Designing a nanobody against a Streptomyces RelE/ParE family toxin

Target, a type II toxin-antitoxin system toxin: MSELYQVELEPEVTQWLDGLSDKHFGKVDDASGLLAELGPAMPMPLARPLRDGVWELRLVLGDIDARITYWIAPDRRIVFLTWFRKTQQHEEKQIARAVLARKQCEAEHGPADADFHRSASNGGMP

Starting nanobody: QVQLQESGGGLVQPGGSLRLSCAASGTDFILKNAGWYRQAPGKERELVASILSGDIPAYAESVEGRFTISRDNVKNTLYLQMNSLKPEDTAMYYCRDRRSNSWGQGTQVTVSS

The site combines a helical stretch of the target, Lys27 to Leu38, with loop residues Met1 and Pro43 to Leu46, and strand residue Val60. It offers both acidic side chains (Asp30, Glu37) and nonpolar ones (Leu34, Leu38, Pro43, Leu46). Numbering is sequential along each chain, not by an antibody scheme.

Nothing here is measured: every structure and every effect on binding is a model's prediction. Each step mutates the reference, the best nanobody so far, and is compared with it. Residues belong to the nanobody unless assigned to the target.

1. Does changing leucine 52 to asparagine and serine 53 to valine make the nanobody stick better? Prediction: No, it makes binding far worse. In the reference, CDR2 residue Leu52 rests against target Ala31 and Leu46, while Ser53 grazes target Lys27 and Asp30. The variant has no reliable placement. Polar asparagine may suit that nonpolar patch poorly, though the mutations are not separated.

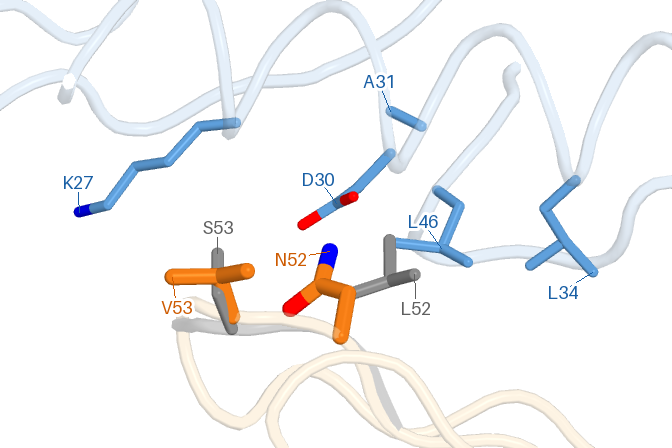
Leucine 52 to asparagine and serine 53 to valine, overlaid on the reference pose near target Asp30, Ala31 and Leu46, with old side chains gray, new ones orange and target residues blue. Only one of the repeated predictions is pictured each time, with dashes for its possible hydrogen bonds; the description keeps to bonds found in a majority of the models.

2. Would serine 53 to arginine with proline 57 to threonine raise or lower binding? Prediction: Raise it, most likely; both mutations enter the reference. Arg53 lies against target Gly26 and Asp30, engaging the latter through a salt bridge and its own backbone hydrogen bond. Thr57 loses proline's faint contact with target Pro45. The fuller contact at 53 plausibly outweighs two other losses: Leu52 leaves target Leu46, and Arg99 stops pairing with target Asp30.

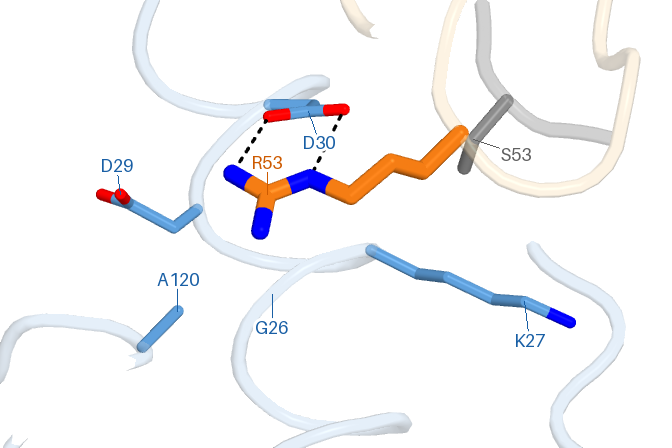
Serine 53 to arginine beside target Gly26, Lys27 and Asp30.

3. Are arginine 53 to leucine, alanine 58 to valine, tyrosine 59 to tryptophan and arginine 98 to glycine together harmful or helpful? Prediction: Very harmful, apparently. No dependable pose emerges. The nanobody gives up the charges with which Arg53 meets target Asp30 and Arg98, in CDR3, meets target Glu37, while both residues near target Pro43 grow. Any of these could contribute.

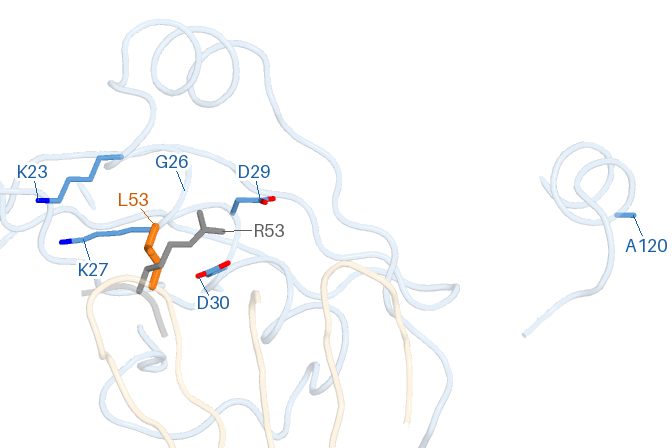
Arginine 53 to leucine near target Gly26, Lys27 and Asp30.

4. Statement: threonine 57 to aspartate, tyrosine 59 to asparagine, arginine 96 to tyrosine and arginine 98 to tyrosine would together impair recognition. True? Prediction: True, severely. Both CDR3 arginines form salt bridges with target Glu37 in the reference, and neutral tyrosine can replace neither. That may explain why the variant cannot be placed with confidence, although the two CDR2 mutations could share the blame.

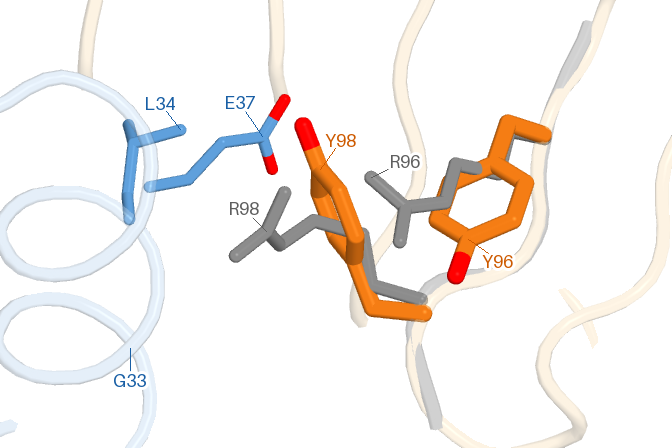
Arginine 96 to tyrosine and arginine 98 to tyrosine, overlaid on the reference pose by target Gly33, Leu34 and Glu37.

5. Do asparagine 33 to serine, serine 50 to tryptophan, arginine 53 to isoleucine and isoleucine 56 to valine improve binding together? Prediction: Yes, greatly; all four join the reference. Ser33, in CDR1, keeps the hydrogen bond to target Asp30. Ile53 retains packing and the backbone bond there, without the salt bridge. Trp50 puts a large ring against target Leu34, while Val56 only brushes target Leu46.

Elsewhere, framework Tyr37 and Leu47 gain contact with target Leu38 and Pro43 respectively, Leu52 regains target Leu46, and Arg98 loses its salt bridge to target Glu37. Broader nonpolar packing is a plausible cause, but no single mutation can take the credit.

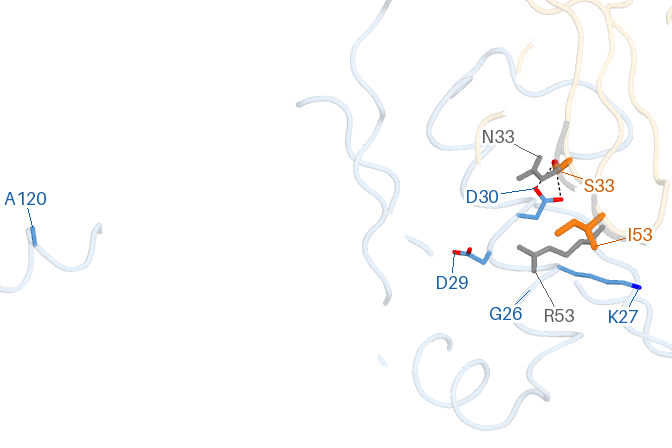
Arginine 53 to isoleucine and asparagine 33 to serine near target Lys27, Asp29 and Asp30.

6. Would serine 33 to isoleucine, tryptophan 50 to isoleucine, leucine 52 to tryptophan and threonine 57 to tryptophan raise or lower binding? Prediction: Lower it sharply, most likely. The model finds no convincing arrangement. Isoleucine cannot supply Ser33's side-chain hydrogen bond to target Asp30, the ring over target Leu34 disappears, and Trp52 may crowd the space by target Leu46.

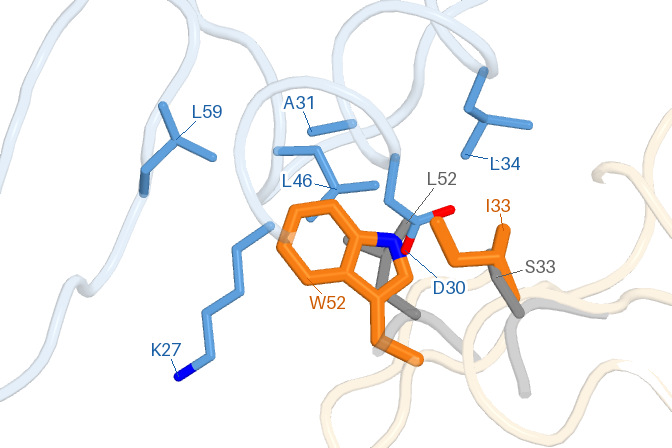
Leucine 52 to tryptophan and serine 33 to isoleucine, overlaid on the reference pose near target Asp30, Leu34 and Leu46.

7. Is tyrosine 59 to alanine harmful or helpful? Prediction: Harmful, apparently. Either side chain only skims target Pro43 and Met44, so local contacts do not explain the result. Hydrogen bonds vanish elsewhere, from Tyr37 to target Glu37 and from Arg98 to the backbone of target Asp30. The tyrosine may support the interface indirectly.

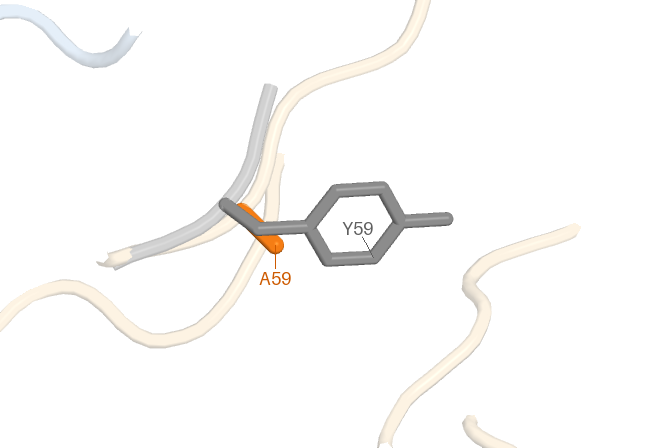
Tyrosine 59 to alanine, with the reference nanobody overlaid on the new pose and no target residue near enough to draw.

8. Statement: arginine 96 to leucine would impair recognition. True? Prediction: True, and by a wide margin. Arg96 forms a salt bridge with target Glu37, whereas uncharged Leu96 makes no lasting target contact. Arg98 also loses its hydrogen bond to the backbone of target Asp30. This lone mutation suggests that the charge pair anchors CDR3.

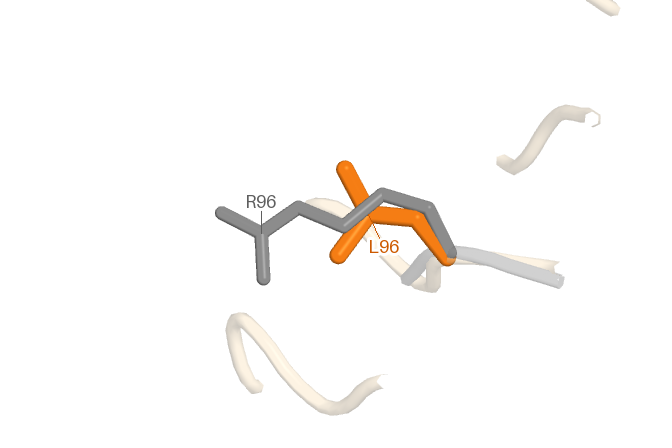
Arginine 96 to leucine, with the reference nanobody overlaid on the new pose and no target residue near enough to draw.

9. Does alanine 58 to valine make the nanobody stick better? Prediction: No, binding stays roughly where it is, and the reference keeps alanine. Both residues sit against target Pro43 and Leu46. This nonpolar spot seems to accommodate two extra methyl groups without rewarding them.

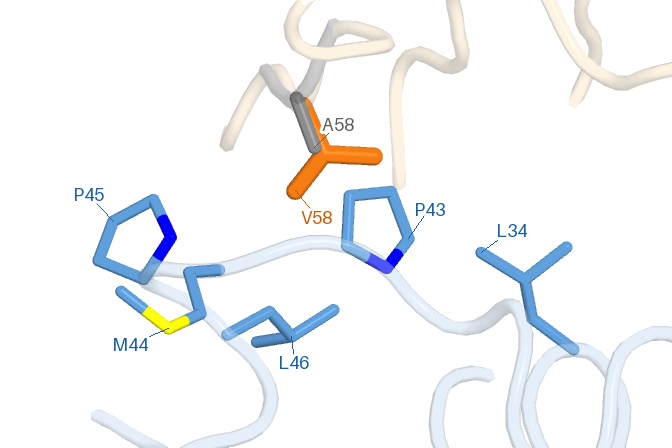
Alanine 58 to valine beside target Pro43 and Leu46.

10. Would leucine 31 to isoleucine, tryptophan 50 to serine, isoleucine 53 to serine and alanine 58 to valine raise or lower binding? Prediction: Lower it greatly, most likely. Position 31 has no stable target contact either way. Ser50 still meets target Leu34, as Val58 now does, but Ser53 trades target Asp30 for Lys27. Tyr37 and Leu47 lose target Leu38 and Pro43, despite gains elsewhere that include an Arg98 salt bridge to target Glu37. Since Val58 alone is neutral, shrinking 50 and 53 is the likelier cause.

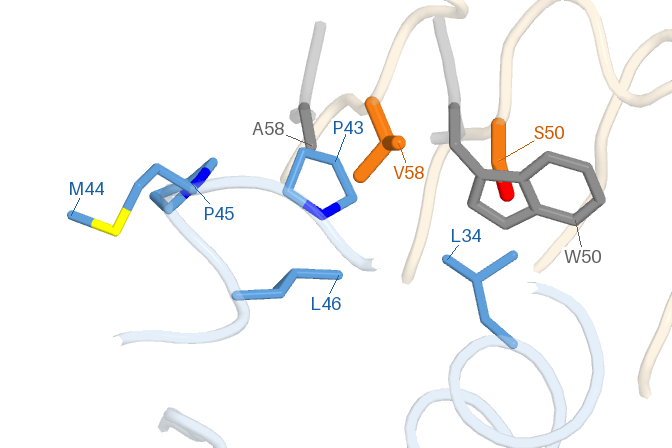
Alanine 58 to valine and tryptophan 50 to serine near target Leu34, Pro43 and Leu46.

11. Are serine 33 to threonine, leucine 52 to isoleucine, threonine 57 to glutamate and arginine 98 to leucine together harmful or helpful? Prediction: Strongly harmful, apparently. No trustworthy pose remains. In the reference, Arg98 binds target Asp30 by both charge and hydrogen bonding, and lies along target Gly33, Leu34 and Glu37. Leucine cannot reproduce those polar links, though the other mutations may also matter.

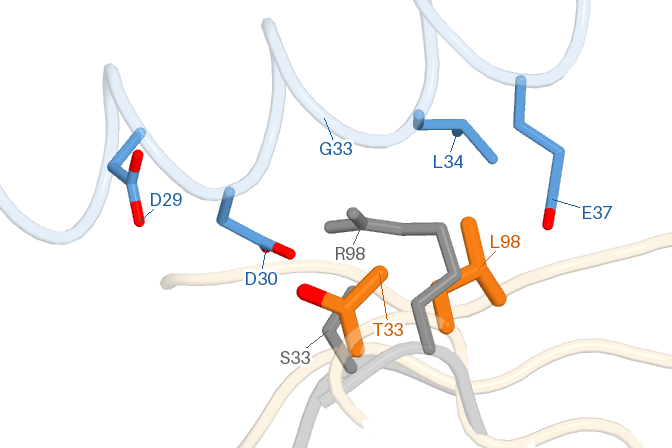
Arginine 98 to leucine and serine 33 to threonine, overlaid on the reference pose by target Asp30, Leu34 and Glu37.

12. Statement: leucine 52 to phenylalanine would impair recognition. True? Prediction: True, drastically. Leu52 fits against target Asp30 and Leu46, and this one mutation leaves the complex without a credible pose. Both side chains are hydrophobic, so the site probably selects for size and shape as well.

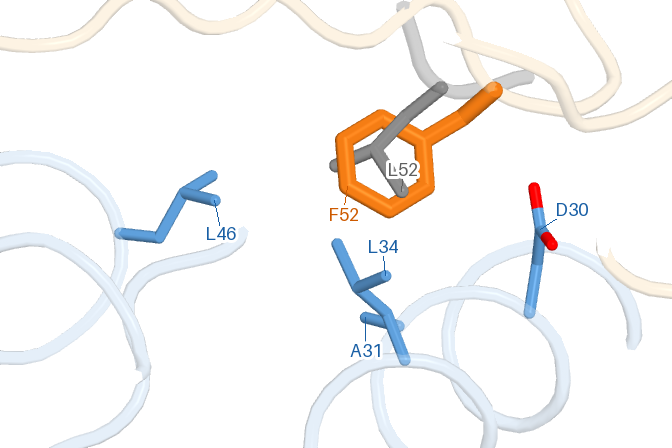
Leucine 52 to phenylalanine near target Asp30, Ala31, Leu34 and Leu46.

13. Does arginine 96 to histidine make the nanobody stick better? Prediction: No, it makes binding worse. A hydrogen bond replaces the salt bridge to target Glu37, the pose shifts, and Tyr37 loses its own bond to that glutamate. Shorter and mostly neutral, histidine seems a partial substitute, costing less than leucine does.

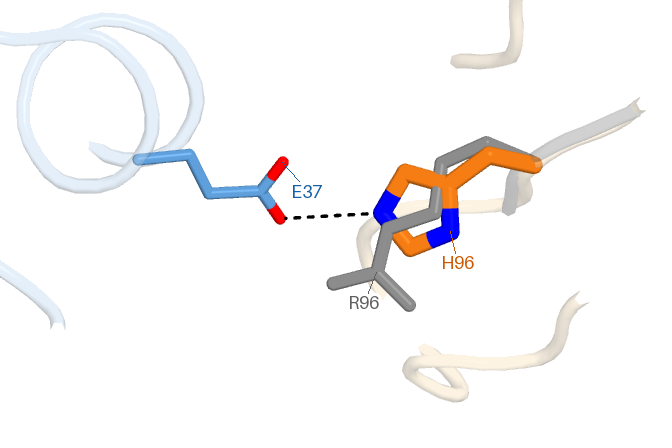
Arginine 96 to histidine beside target Glu37, with the reference nanobody overlaid on the new pose.

14. Would isoleucine 53 to serine with glycine 54 to aspartate raise or lower binding? Prediction: Lower it, most likely. Ser53 keeps the backbone bond to target Asp30 and adds another hydrogen bond, but both it and Leu52 stop packing there. Asp54 grazes target Lys27, as glycine does, and also target Val60. Arg98 gains a salt bridge to target Asp29. The new polar links apparently fail to repay the lost packing.

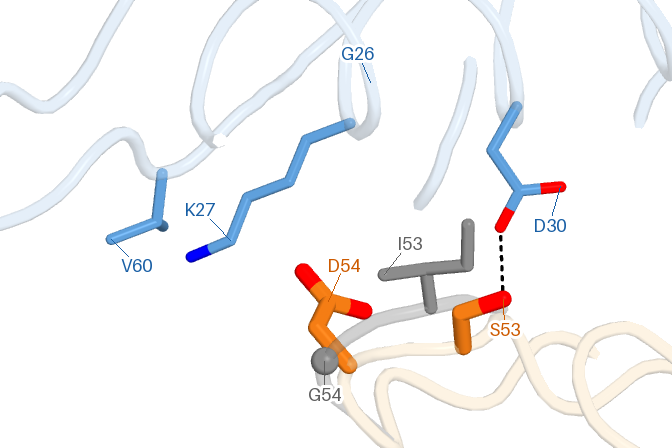
Isoleucine 53 to serine and glycine 54 to aspartate near target Lys27, Asp30 and Val60.

15. Are isoleucine 53 to valine, threonine 57 to leucine, tyrosine 59 to asparagine and arginine 96 to threonine together harmful or helpful? Prediction: Very harmful, apparently. The variant's placement is unresolved. It removes the Arg96 salt bridge to target Glu37 and the Tyr59 ring, each costly to replace in earlier steps. The effects of Val53 by target Asp30 and Leu57 by target Pro45 cannot be distinguished.

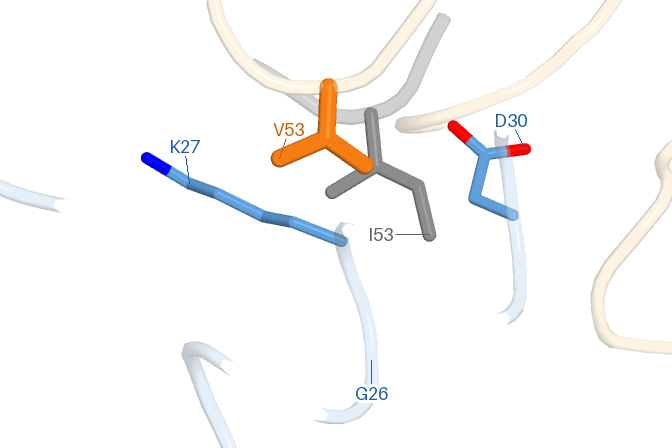
Isoleucine 53 to valine near target Gly26, Lys27 and Asp30.

16. Statement: glycine 54 to aspartate would impair recognition. True? Prediction: Not true; recognition improves, and the reference takes Asp54. It rests against target Lys27, which glycine hardly reaches, and Ile53 now meets that lysine too, although Leu52 leaves target Asp30. Opposite charges may help, but no salt bridge appears. Step 14 differs only by Ser53, which points to serine as the liability there.

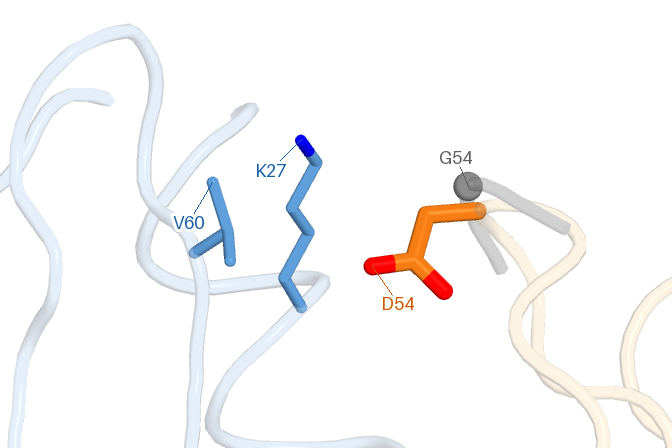
Glycine 54 to aspartate beside target Lys27 and Val60.

17. Do serine 33 to threonine and tryptophan 50 to serine make the nanobody stick better? Prediction: No, they make binding far worse. Thr33 keeps the hydrogen bond to target Asp30 and adds packing, but Ser50 scarcely reaches target Leu34. Despite some new contacts nearby, Tyr37 loses target Leu38, and Arg98 loses target Gly33 and Glu37. The missing ring is the likelier cause, though it is not isolated.

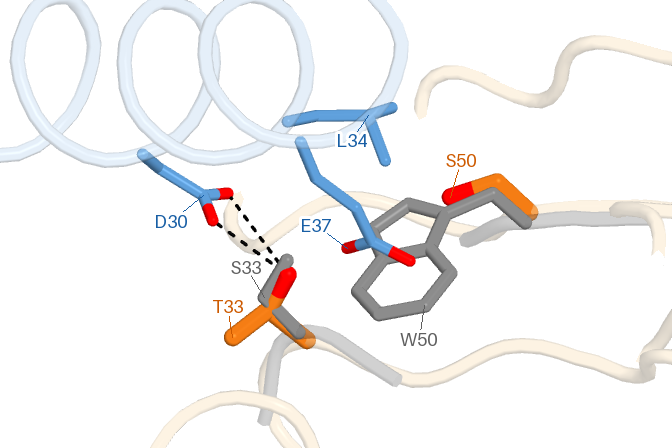
Serine 33 to threonine and tryptophan 50 to serine near target Asp30, Leu34 and Glu37.

The best design comes from step 16 and carries Ser33, Trp50, Ile53, Asp54, Val56 and Thr57. It is predicted to bind far better than the start, with a confidently modelled interface.

Final nanobody: QVQLQESGGGLVQPGGSLRLSCAASGTDFILKSAGWYRQAPGKERELVAWILIDDVTAYAESVEGRFTISRDNVKNTLYLQMNSLKPEDTAMYYCRDRRSNSWGQGTQVTVSS

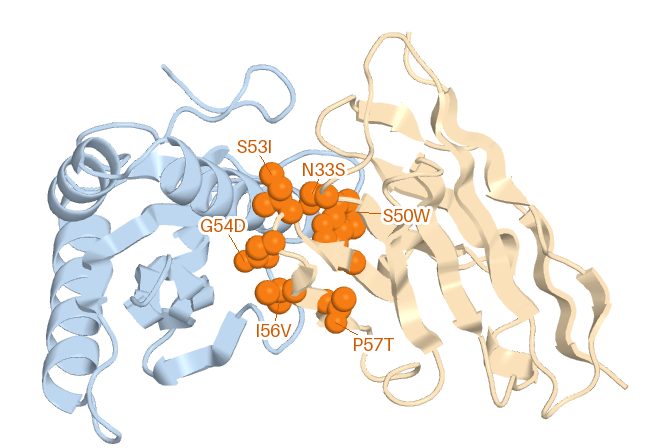
The whole final complex, with the target pale blue, the nanobody pale orange and side chains that differ from the start as orange spheres.

For this target, the predictions favor polar partners for its two central acidic residues. Target Glu37 takes a salt bridge from Arg96 and a hydrogen bond from Tyr37. Target Asp30 takes Arg98, Ser33 and the backbone of position 53. The support for Arg96 is direct, whereas Arg98 and Ser33 are only ever changed alongside other residues.

Around these, the predictions favor well-fitted packing: leucine at 52 against target Leu46, isoleucine at 53 and aspartate at 54 against target Lys27, and probably tryptophan at 50 over target Leu34. Framework Tyr37 and Leu47 cover target Leu38 and Pro43, position 58 accepts alanine or valine, and Tyr59 is worth keeping despite its slight contact. They argue against removing the charge at 96, putting an aromatic ring at 52, or shrinking 50 or 53 to serine, even where new polar contacts result.